A methionine on one strand of the target, a head decoration protein from Peptoniphilus, sits at the heart of this site. A 64-residue minibinder pairs a strand with its backbone and gathers hydrophobic side chains around it. All the structures and binding effects described here come from computational prediction, and none has been measured at the bench.

The target sequence: MDNLYAKVGEFKADNLINDIAITPVTKSAKIKKASALERGTILSVDAKGYYKKFNAAASGDAAEKPDCILADDVNNPDEDAFAVAYAKGMFNRKALIFDGELSAAAEEILREKGIFLKDNVEVK

The starting binder, which is the initial running best: SKILVEHKGRRFILQIVPLKNKKGEPIYDLYFLDLDTMEQNVIFLPKGDYTEDELIEAFKEFIN

Predicted structure:
């Protein structure tokens, strides 16, 4: 008799791990034509619903709120494009791209959305 | 591939997702499932050519 118990148990455990779908929470972000944005760009949304590179230095009526993190590079010279952005996640602060300096208030806005910024111990 | 990770009595399924940016530079995303809460999340790392051991250690540092 083959060791069917051990084989079945191992196979079930491997199947459970391999069959588990781990899907990040994403959203679609409309980007104006003639944009060149890199993966990891913090995006803000304007009054017309277009997403752009977050400018932390904007103030007063032009003040911006960070919304999401661009998941893939965008280069859309001719047409508006829809890009994939992370709506939640844990992000190394040094990997993020934006204008200006990230304030504690901006980080709290991100945290309330489920976007957490941390410093990793080592970066190559 | 998916890896079972145990850290400080907590258990996770970690999926290492190797990617390249448009410049051909290596990028790794870490997707994970917390087996205690069933919550899923992603860890976004700076670009770089990491070993599997370095990626597991980075994961453990993020979830501390």
């Amino acid at each position: 008799m083959d060791n069917l118990y051990a084989k079945v148990g191992e196979f079930k455990a491997d199947n459970l791990i391999n069959d588990i779908a781990i899907t990040p929470v994403t959203k679609s972000a409309k980007i104006k034509k003639a944009s060149a944005l890199e993966r990891g760009t913090i995006l803000s949304v304007d009054a017309k619903g277009y997403y752009k590179k977050f400018n932390a230095a904007a103030s007063g009526d032009a003040a911006e709120k960070p919304d999401c993190i661009l998941a893939d590079d965008v280069n859309n010279p001719d047409e508006d494009a829809f890009a994939v952005a992370y709506a939640k996640g844990m992000f190394n602060r040094k990997a993020l791209i934006f204008d200006g300096e990230l304030s504690a208030a901006a980080e709290e806005i991100l945290r309330e959305k489920g976007i957490f910024l941390k410093d990793n111990v080592e970066v190559k | 591939s998916k890896i079972l990770v145990e850290h400080k009595g907590r258990r996770f399924i970690l999926q290492i997702v190797p990617l390249k940016n448009k410049k051909g530079e290596p990028i790794y995303d870490l997707y994970f499932l917390d087996l205690d809460t069933m919550e899923q999340n992603v860890i976004f790392l700076p670009k770089g050519d990491y070993t599997e051991d370095e990626l597991i250690e980075a994961f453990k540092e993020f979830i501390n």

What happens when K23D reverses a charge in a binder loop? Predicted affinity stays about level, and the starting design is kept. Neither lysine nor aspartate makes a lasting contact with the target, which probably explains the indifference.

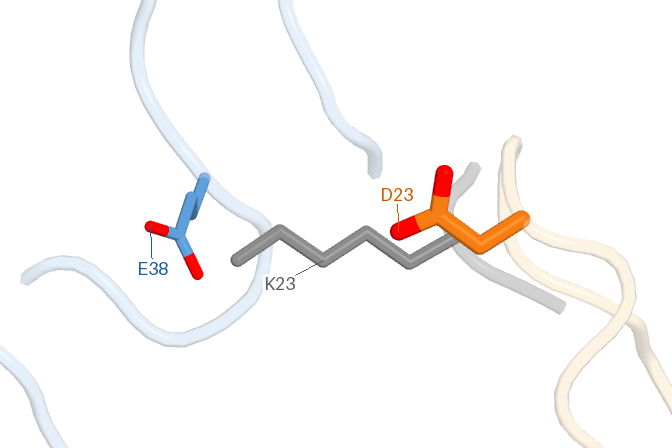
K23D is shown with target Glu38, with the old side chain gray, the new one orange and the target's residues blue. In every panel, a dashed line is a polar contact in that particular model; only those that persist from model to model count as bonds in the text.

How does a candidate combining K23R, Q40L, F62L and N64Y fare? It scores below the running best and cannot be placed reliably on the target. Binder Gln40, on strand 4, normally hydrogen bonds to the backbone of target Ala21 and Thr23, which a leucine side chain cannot do. In the binder's helix, Phe62 rests against target Met90, Phe91, Asn92 and Lys118. Either loss could matter, but the four mutations cannot be separated.

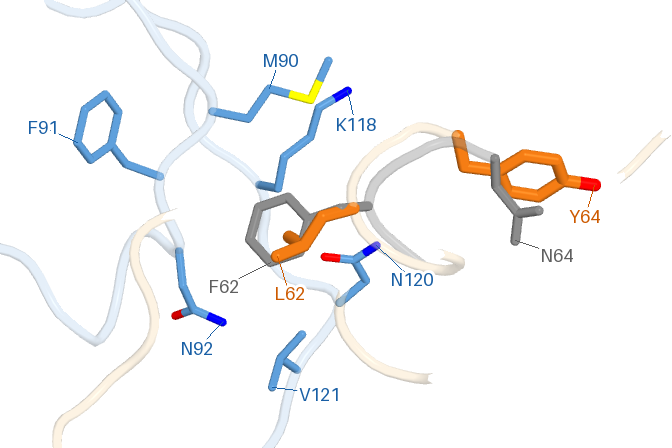
F62L and N64Y appear with target Met90, Phe91, Asn92 and Lys118.

What about P46E, in the loop after strand 4? Predicted binding is weaker. Binder Pro46 nestles against target Asn92, Ala95 and Val123, whereas the glutamate version has no dependable docking position. A compact, nonpolar ring plausibly suits this spot better than a flexible acid.

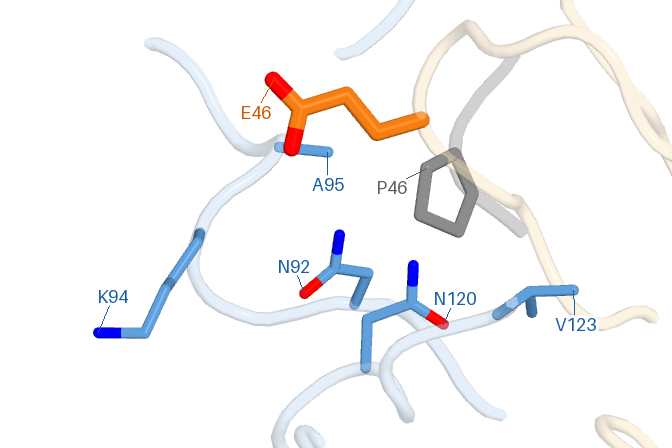
P46E is drawn with target Asn92, Ala95 and Val123.

Where do K2I, N41I, Y50D and F62D lead together? Predicted affinity decreases, and the binder's placement becomes uncertain. In the running best, Lys2 hydrogen bonds to the target backbone at Asn18 and Ile20, binder Asn41 does so at target Gly89, and binder Tyr50 leans on target Lys124. Those side chains vanish along with the binder's Phe62 ring, so no single cause stands out.

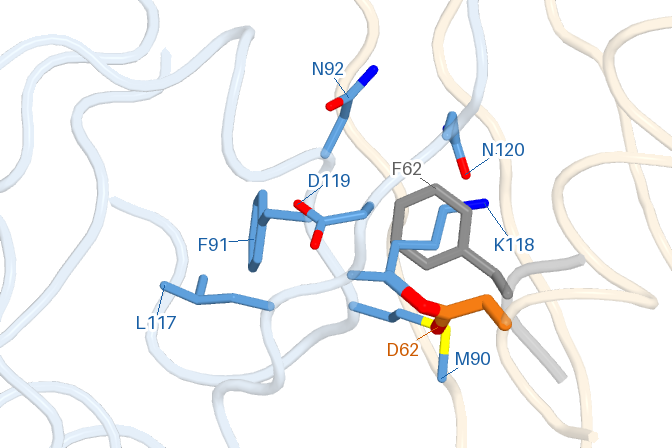
F62D is shown among target Met90, Phe91, Asn92 and Lys118.

Does shortening a strand 2 side chain by one carbon, with Q15N, make a difference? Yes, this is a poorer predicted binder, with no trustworthy model of the complex. Binder Gln15 only grazes target Ile22, so the contacts do not explain the result.

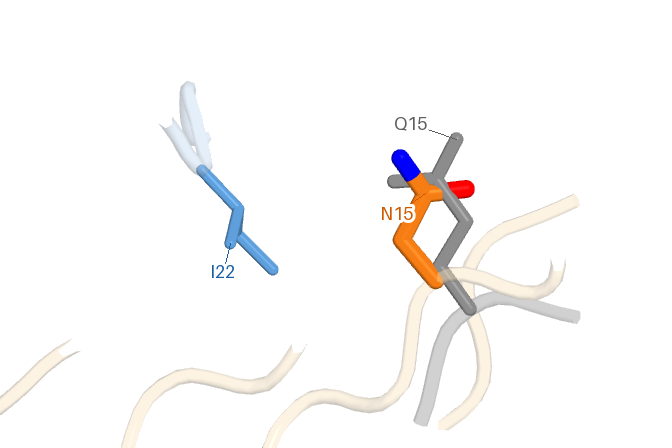
Q15N appears beside target Ile22.

And K22L, which removes a charge from a binder loop? Predicted affinity increases, and this candidate becomes the running best. Lysine and leucine both lie against target Asp73 and hydrogen bond to it through their backbone. Such a bond can survive a change of side chain, but the unchanged contacts leave the gain unexplained.

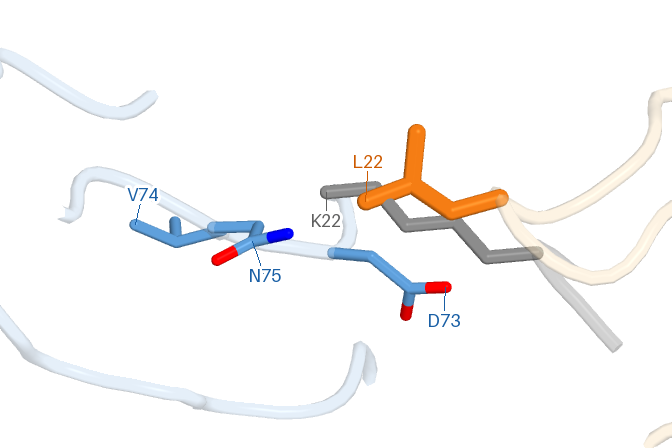
K22L is drawn with target Asp73, Val74 and Asn75.

What do K2R, L4V, L22Q and L33A do to that design? They weaken predicted binding. On binder strand 1, Arg2 bonds to the backbone of target Ile17 and Ile20, where lysine bonds to Asn18 and Ile20, and binder Val4 just brushes Ile17. Binder Gln22 bonds to the backbone of target Asp73 and Asn75, while binder Ala33 still meets target Ile22. Smaller side chains may cover the target's isoleucines less well, though no mutation is isolated.

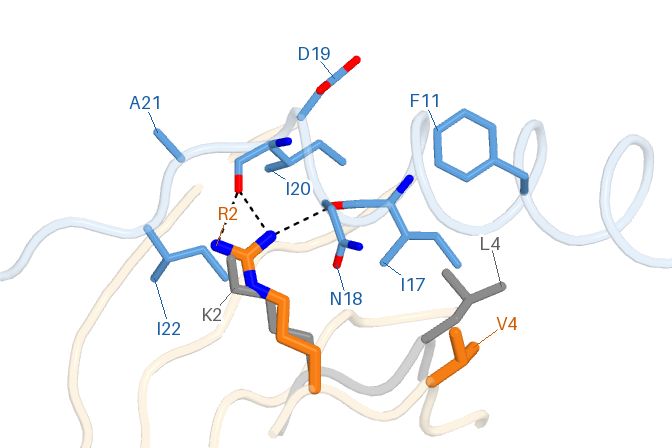
K2R and L4V appear with target Ile17, Asn18, Ile20 and Ile22.

Which way do L4A, E6M, D29Y and Y31F move the prediction? The candidate scores far below the running best and finds no convincing fit. Binder Asp29, on strand 3, normally forms a salt bridge with target Arg39 and a hydrogen bond with target Tyr86. A bulky, neutral tyrosine cannot keep that charge pair, making D29Y a reasonable but unproven suspect.

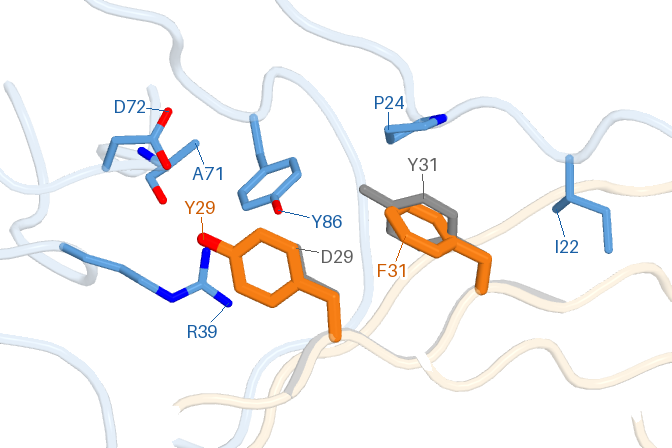
D29Y and Y31F are laid onto the earlier design's pose, with target Ile22, Pro24, Arg39 and Tyr86.

What if Y31R trades a ring for a long, charged side chain on strand 3? Predicted binding is essentially unchanged, and the running best keeps its tyrosine. Both residues lie across target Ile22 and Pro24, suggesting that arginine's hydrocarbon stem can stand in for the ring.

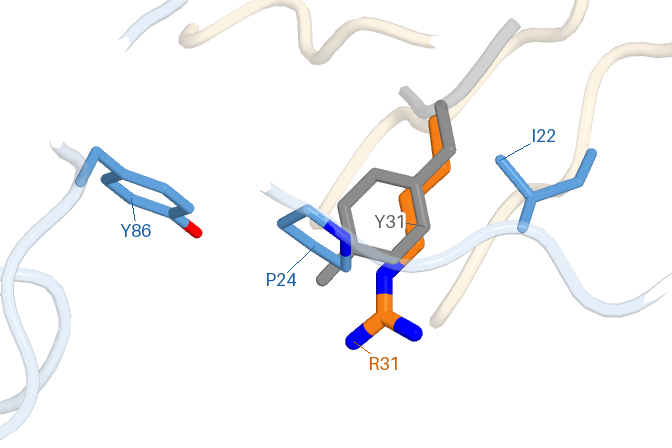
Y31R is shown with target Ile22, Pro24 and Tyr86.

How about L19M, on strand 2? Predicted affinity decreases. Binder Leu19 has no persistent partner, and methionine merely skims target Arg39 and Asp72. It offers those charged residues little, but such faint contacts hardly account for the drop.

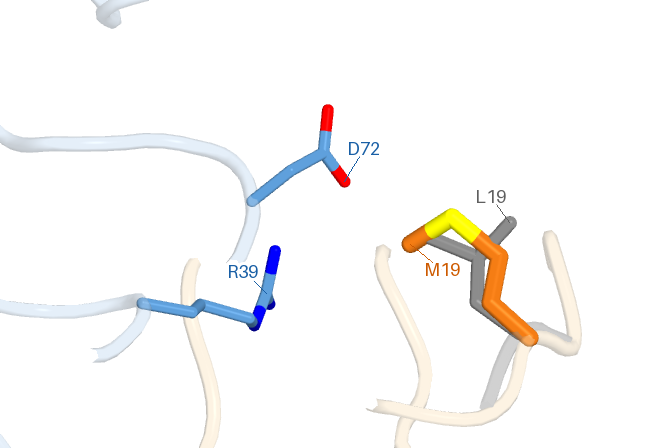
L19M appears with target Arg39 and Asp72.

What comes of joining Q15N, L22K, F44A and K47P? Predicted binding is much weaker, and no clear bound arrangement emerges. Binder Phe44, on strand 4, ordinarily touches target Arg39, Gly40, Tyr86, Phe91 and Ala95, a space alanine would leave largely empty. Proline also removes the salt bridge from binder Lys47 to target Glu38, and Q15N has already proved unfavorable alone, so several losses may add up.

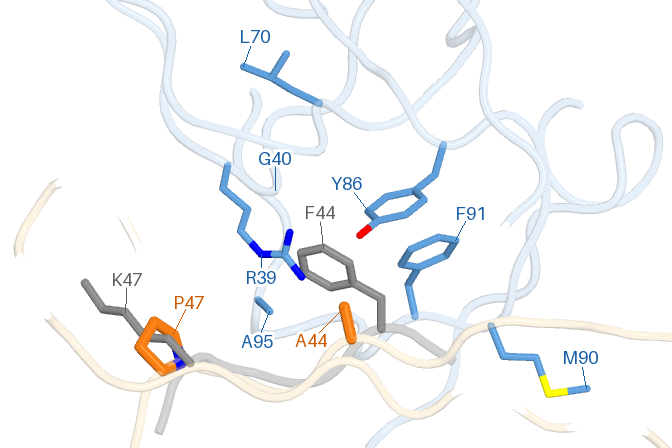
F44A and K47P are drawn with target Arg39, Tyr86, Phe91 and Ala95.

What does V42S, in the middle of strand 4, do on its own? It makes a far poorer predicted binder, whose position on the target is unresolved. Binder Val42 pairs backbone to backbone with target Met90 and presses against target Tyr86. Serine has the same backbone groups, but it is polar and less inclined to form a strand, so the pairing probably depends on valine's support.

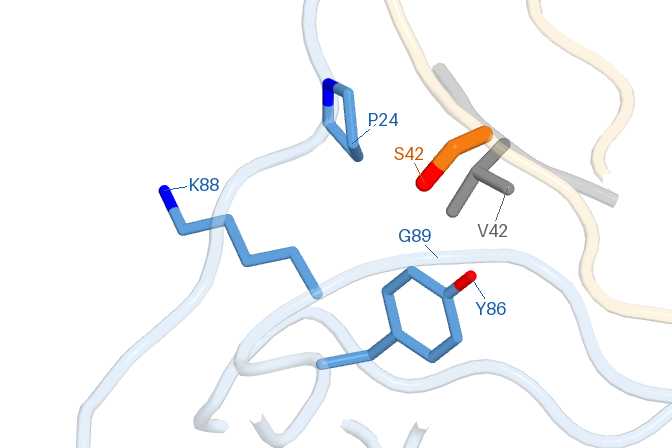
V42S is laid onto the earlier design's pose, near target Pro24 and Tyr86.

And F44L, two residues along? It scores about even with the running best and is not kept. Leucine preserves the backbone bonds to target Met90 and Asn92 and the packing against Arg39, Gly40, Tyr86 and Phe91. Contact with target Ala95 disappears, while the backbone of binder Leu45 gains a hydrogen bond to Arg39. An aromatic ring seems optional here.

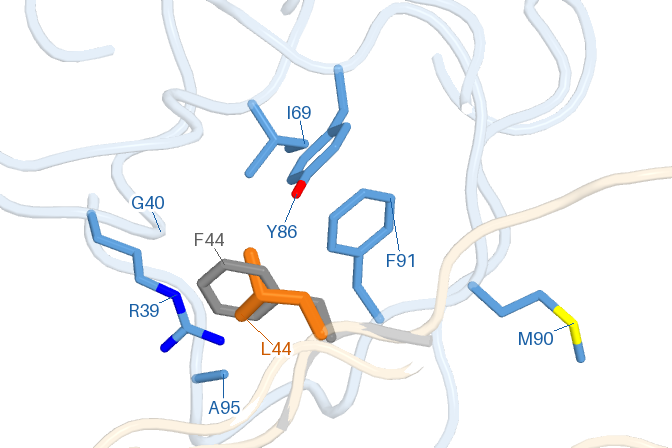
F44L is shown with target Arg39, Gly40, Tyr86 and Phe91.

How does the pair Q40S and Y50K compare? Predicted affinity decreases sharply, with no reliable complex to inspect. Serine may be too short to replace binder Gln40's bonds to the backbone of target Ala21 and Thr23. Lysine, meanwhile, puts a positive charge where binder Tyr50 meets target Lys124. Either change could be responsible.

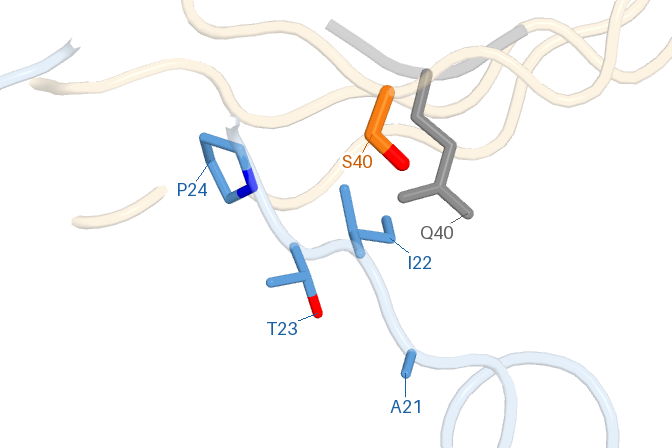
Q40S appears with target Ala21, Ile22, Thr23 and Pro24.

What should we expect from Q15L, L19A, F44D and E61I? This candidate scores far below the running best, and its docking is doubtful. Replacing binder Phe44 with aspartate would bury a charge beside target Tyr86 and Phe91, which is usually costly. The other mutations may contribute, including the removal of binder Glu61, which touches target Asn120.

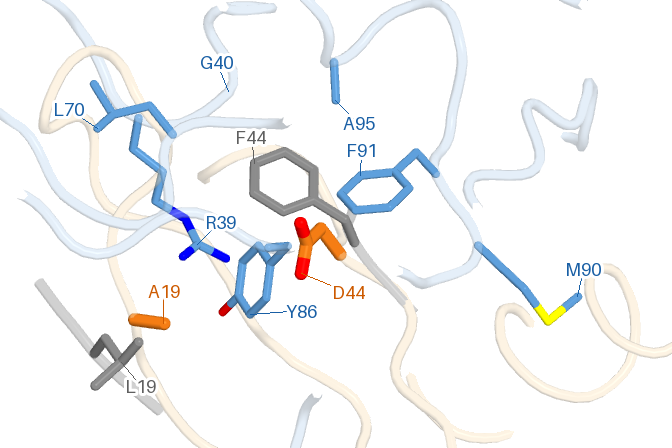
F44D and L19A are laid onto the earlier design's pose, with target Arg39, Tyr86 and Phe91.

What, then, of L19K, L22K, I27V and F44V? Predicted binding is much stronger, and all four pass into the new running best, undoing K22L. Binder Lys19 forms a salt bridge with target Asp72 that leucine cannot offer, despite lying near the positive Arg39. Binder Lys22 and Val27 maintain the contacts with target Asp73 and Arg39, respectively.

Binder Val44 reaches less far than phenylalanine but retains the strand pairing and the packing against target Tyr86 and Phe91. Elsewhere, binder Asp29 now rests on Tyr86, and binder Pro46 on target Lys94. The new salt bridge and valine's liking for strands are plausible explanations, though neither is tested alone.

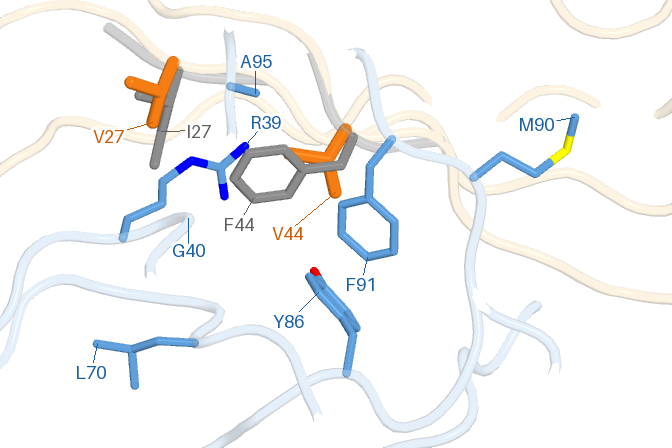
F44V and I27V are drawn with target Arg39, Tyr86, Met90 and Phe91.

How does this design respond to K22E, P46E, E57S and N64W? Predicted affinity decreases steeply, and the binding geometry is no longer well defined. Glutamate at binder position 22 would face the equally negative target Asp73. P46E, unfavorable earlier by itself, removes the ring that lies against target Asn92, Lys94 and Ala95. Both are likelier causes than the other two mutations, whose positions lack stable contacts.

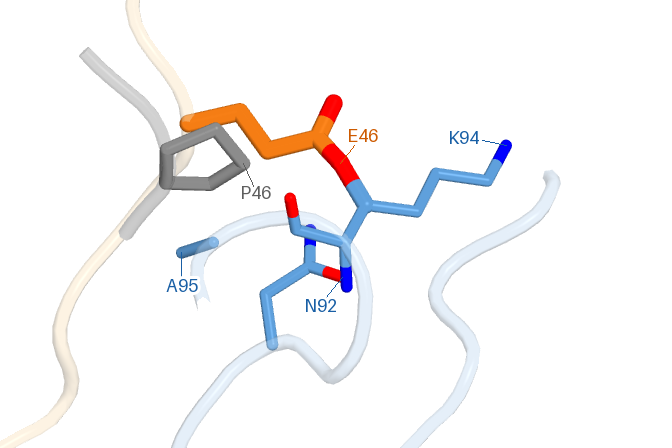
P46E is shown with target Asn92, Lys94 and Ala95.

What follows from Y31K on strand 3 with A58V in the helix? The candidate scores above the running best and replaces it. Binder Lys31 covers target Ile22 and Pro24 as tyrosine does, and binder Val58 settles against target Val121, which alanine scarcely reaches. The backbone of binder Asp49 gains a hydrogen bond to target Lys124, while binder Asp29 loses its packing on target Tyr86. Fuller hydrophobic contact from the helix may explain the gain, but the credit belongs to the pair.

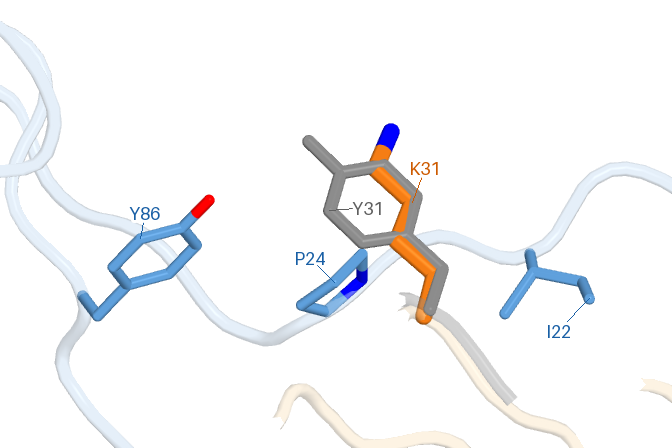
Y31K appears with target Ile22, Pro24 and Tyr86.

That candidate is the best overall. It carries L19K, I27V, Y31K, F44V and A58V, its interface is modelled with confidence, and its predicted binding is far stronger than the starting design's.

Its sequence: SKILVEHKGRRFILQIVPKKNKKGEPVYDLKFLDLDTMEQNVIVLPKGDYTEDELIEVFKEFIN

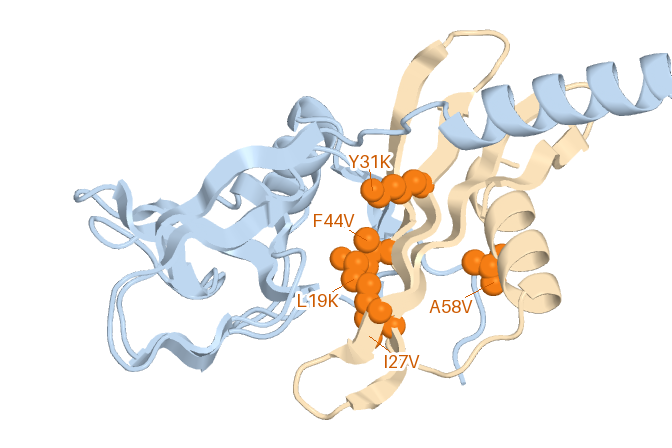
The whole final complex shows the target in pale blue and the binder in pale orange, with orange spheres for side chains that differ from the start.

So what does this target want from a binder? The predictions favor a strand that pairs with target Met90 and Asn92 and presents hydrophobic side chains to Tyr86 and Phe91. On the binder, that means valine at 42, then valine, leucine or phenylalanine at 44, followed by proline at 46. Nearby, the best design matches charges, with binder Asp29 facing target Arg39 and binder Lys19 facing target Asp72.

Around the target's isoleucines, the favored designs keep binder Lys2 and Gln40 for hydrogen bonds to the backbone, Ile13 and Leu33 for packing, and a ring or long hydrocarbon stem at 31. On the other flank, binder Val58 meets target Val121, and binder Phe62 covers target Met90 and Phe91.

As for what to avoid in the binder, the predictions directly disfavor serine at 42, glutamate at 46, asparagine at 15 and methionine at 19. Less certainly, because the evidence comes from combined mutations, they warn against alanine or aspartate at 44 and against giving up Asp29, Gln40 or Phe62.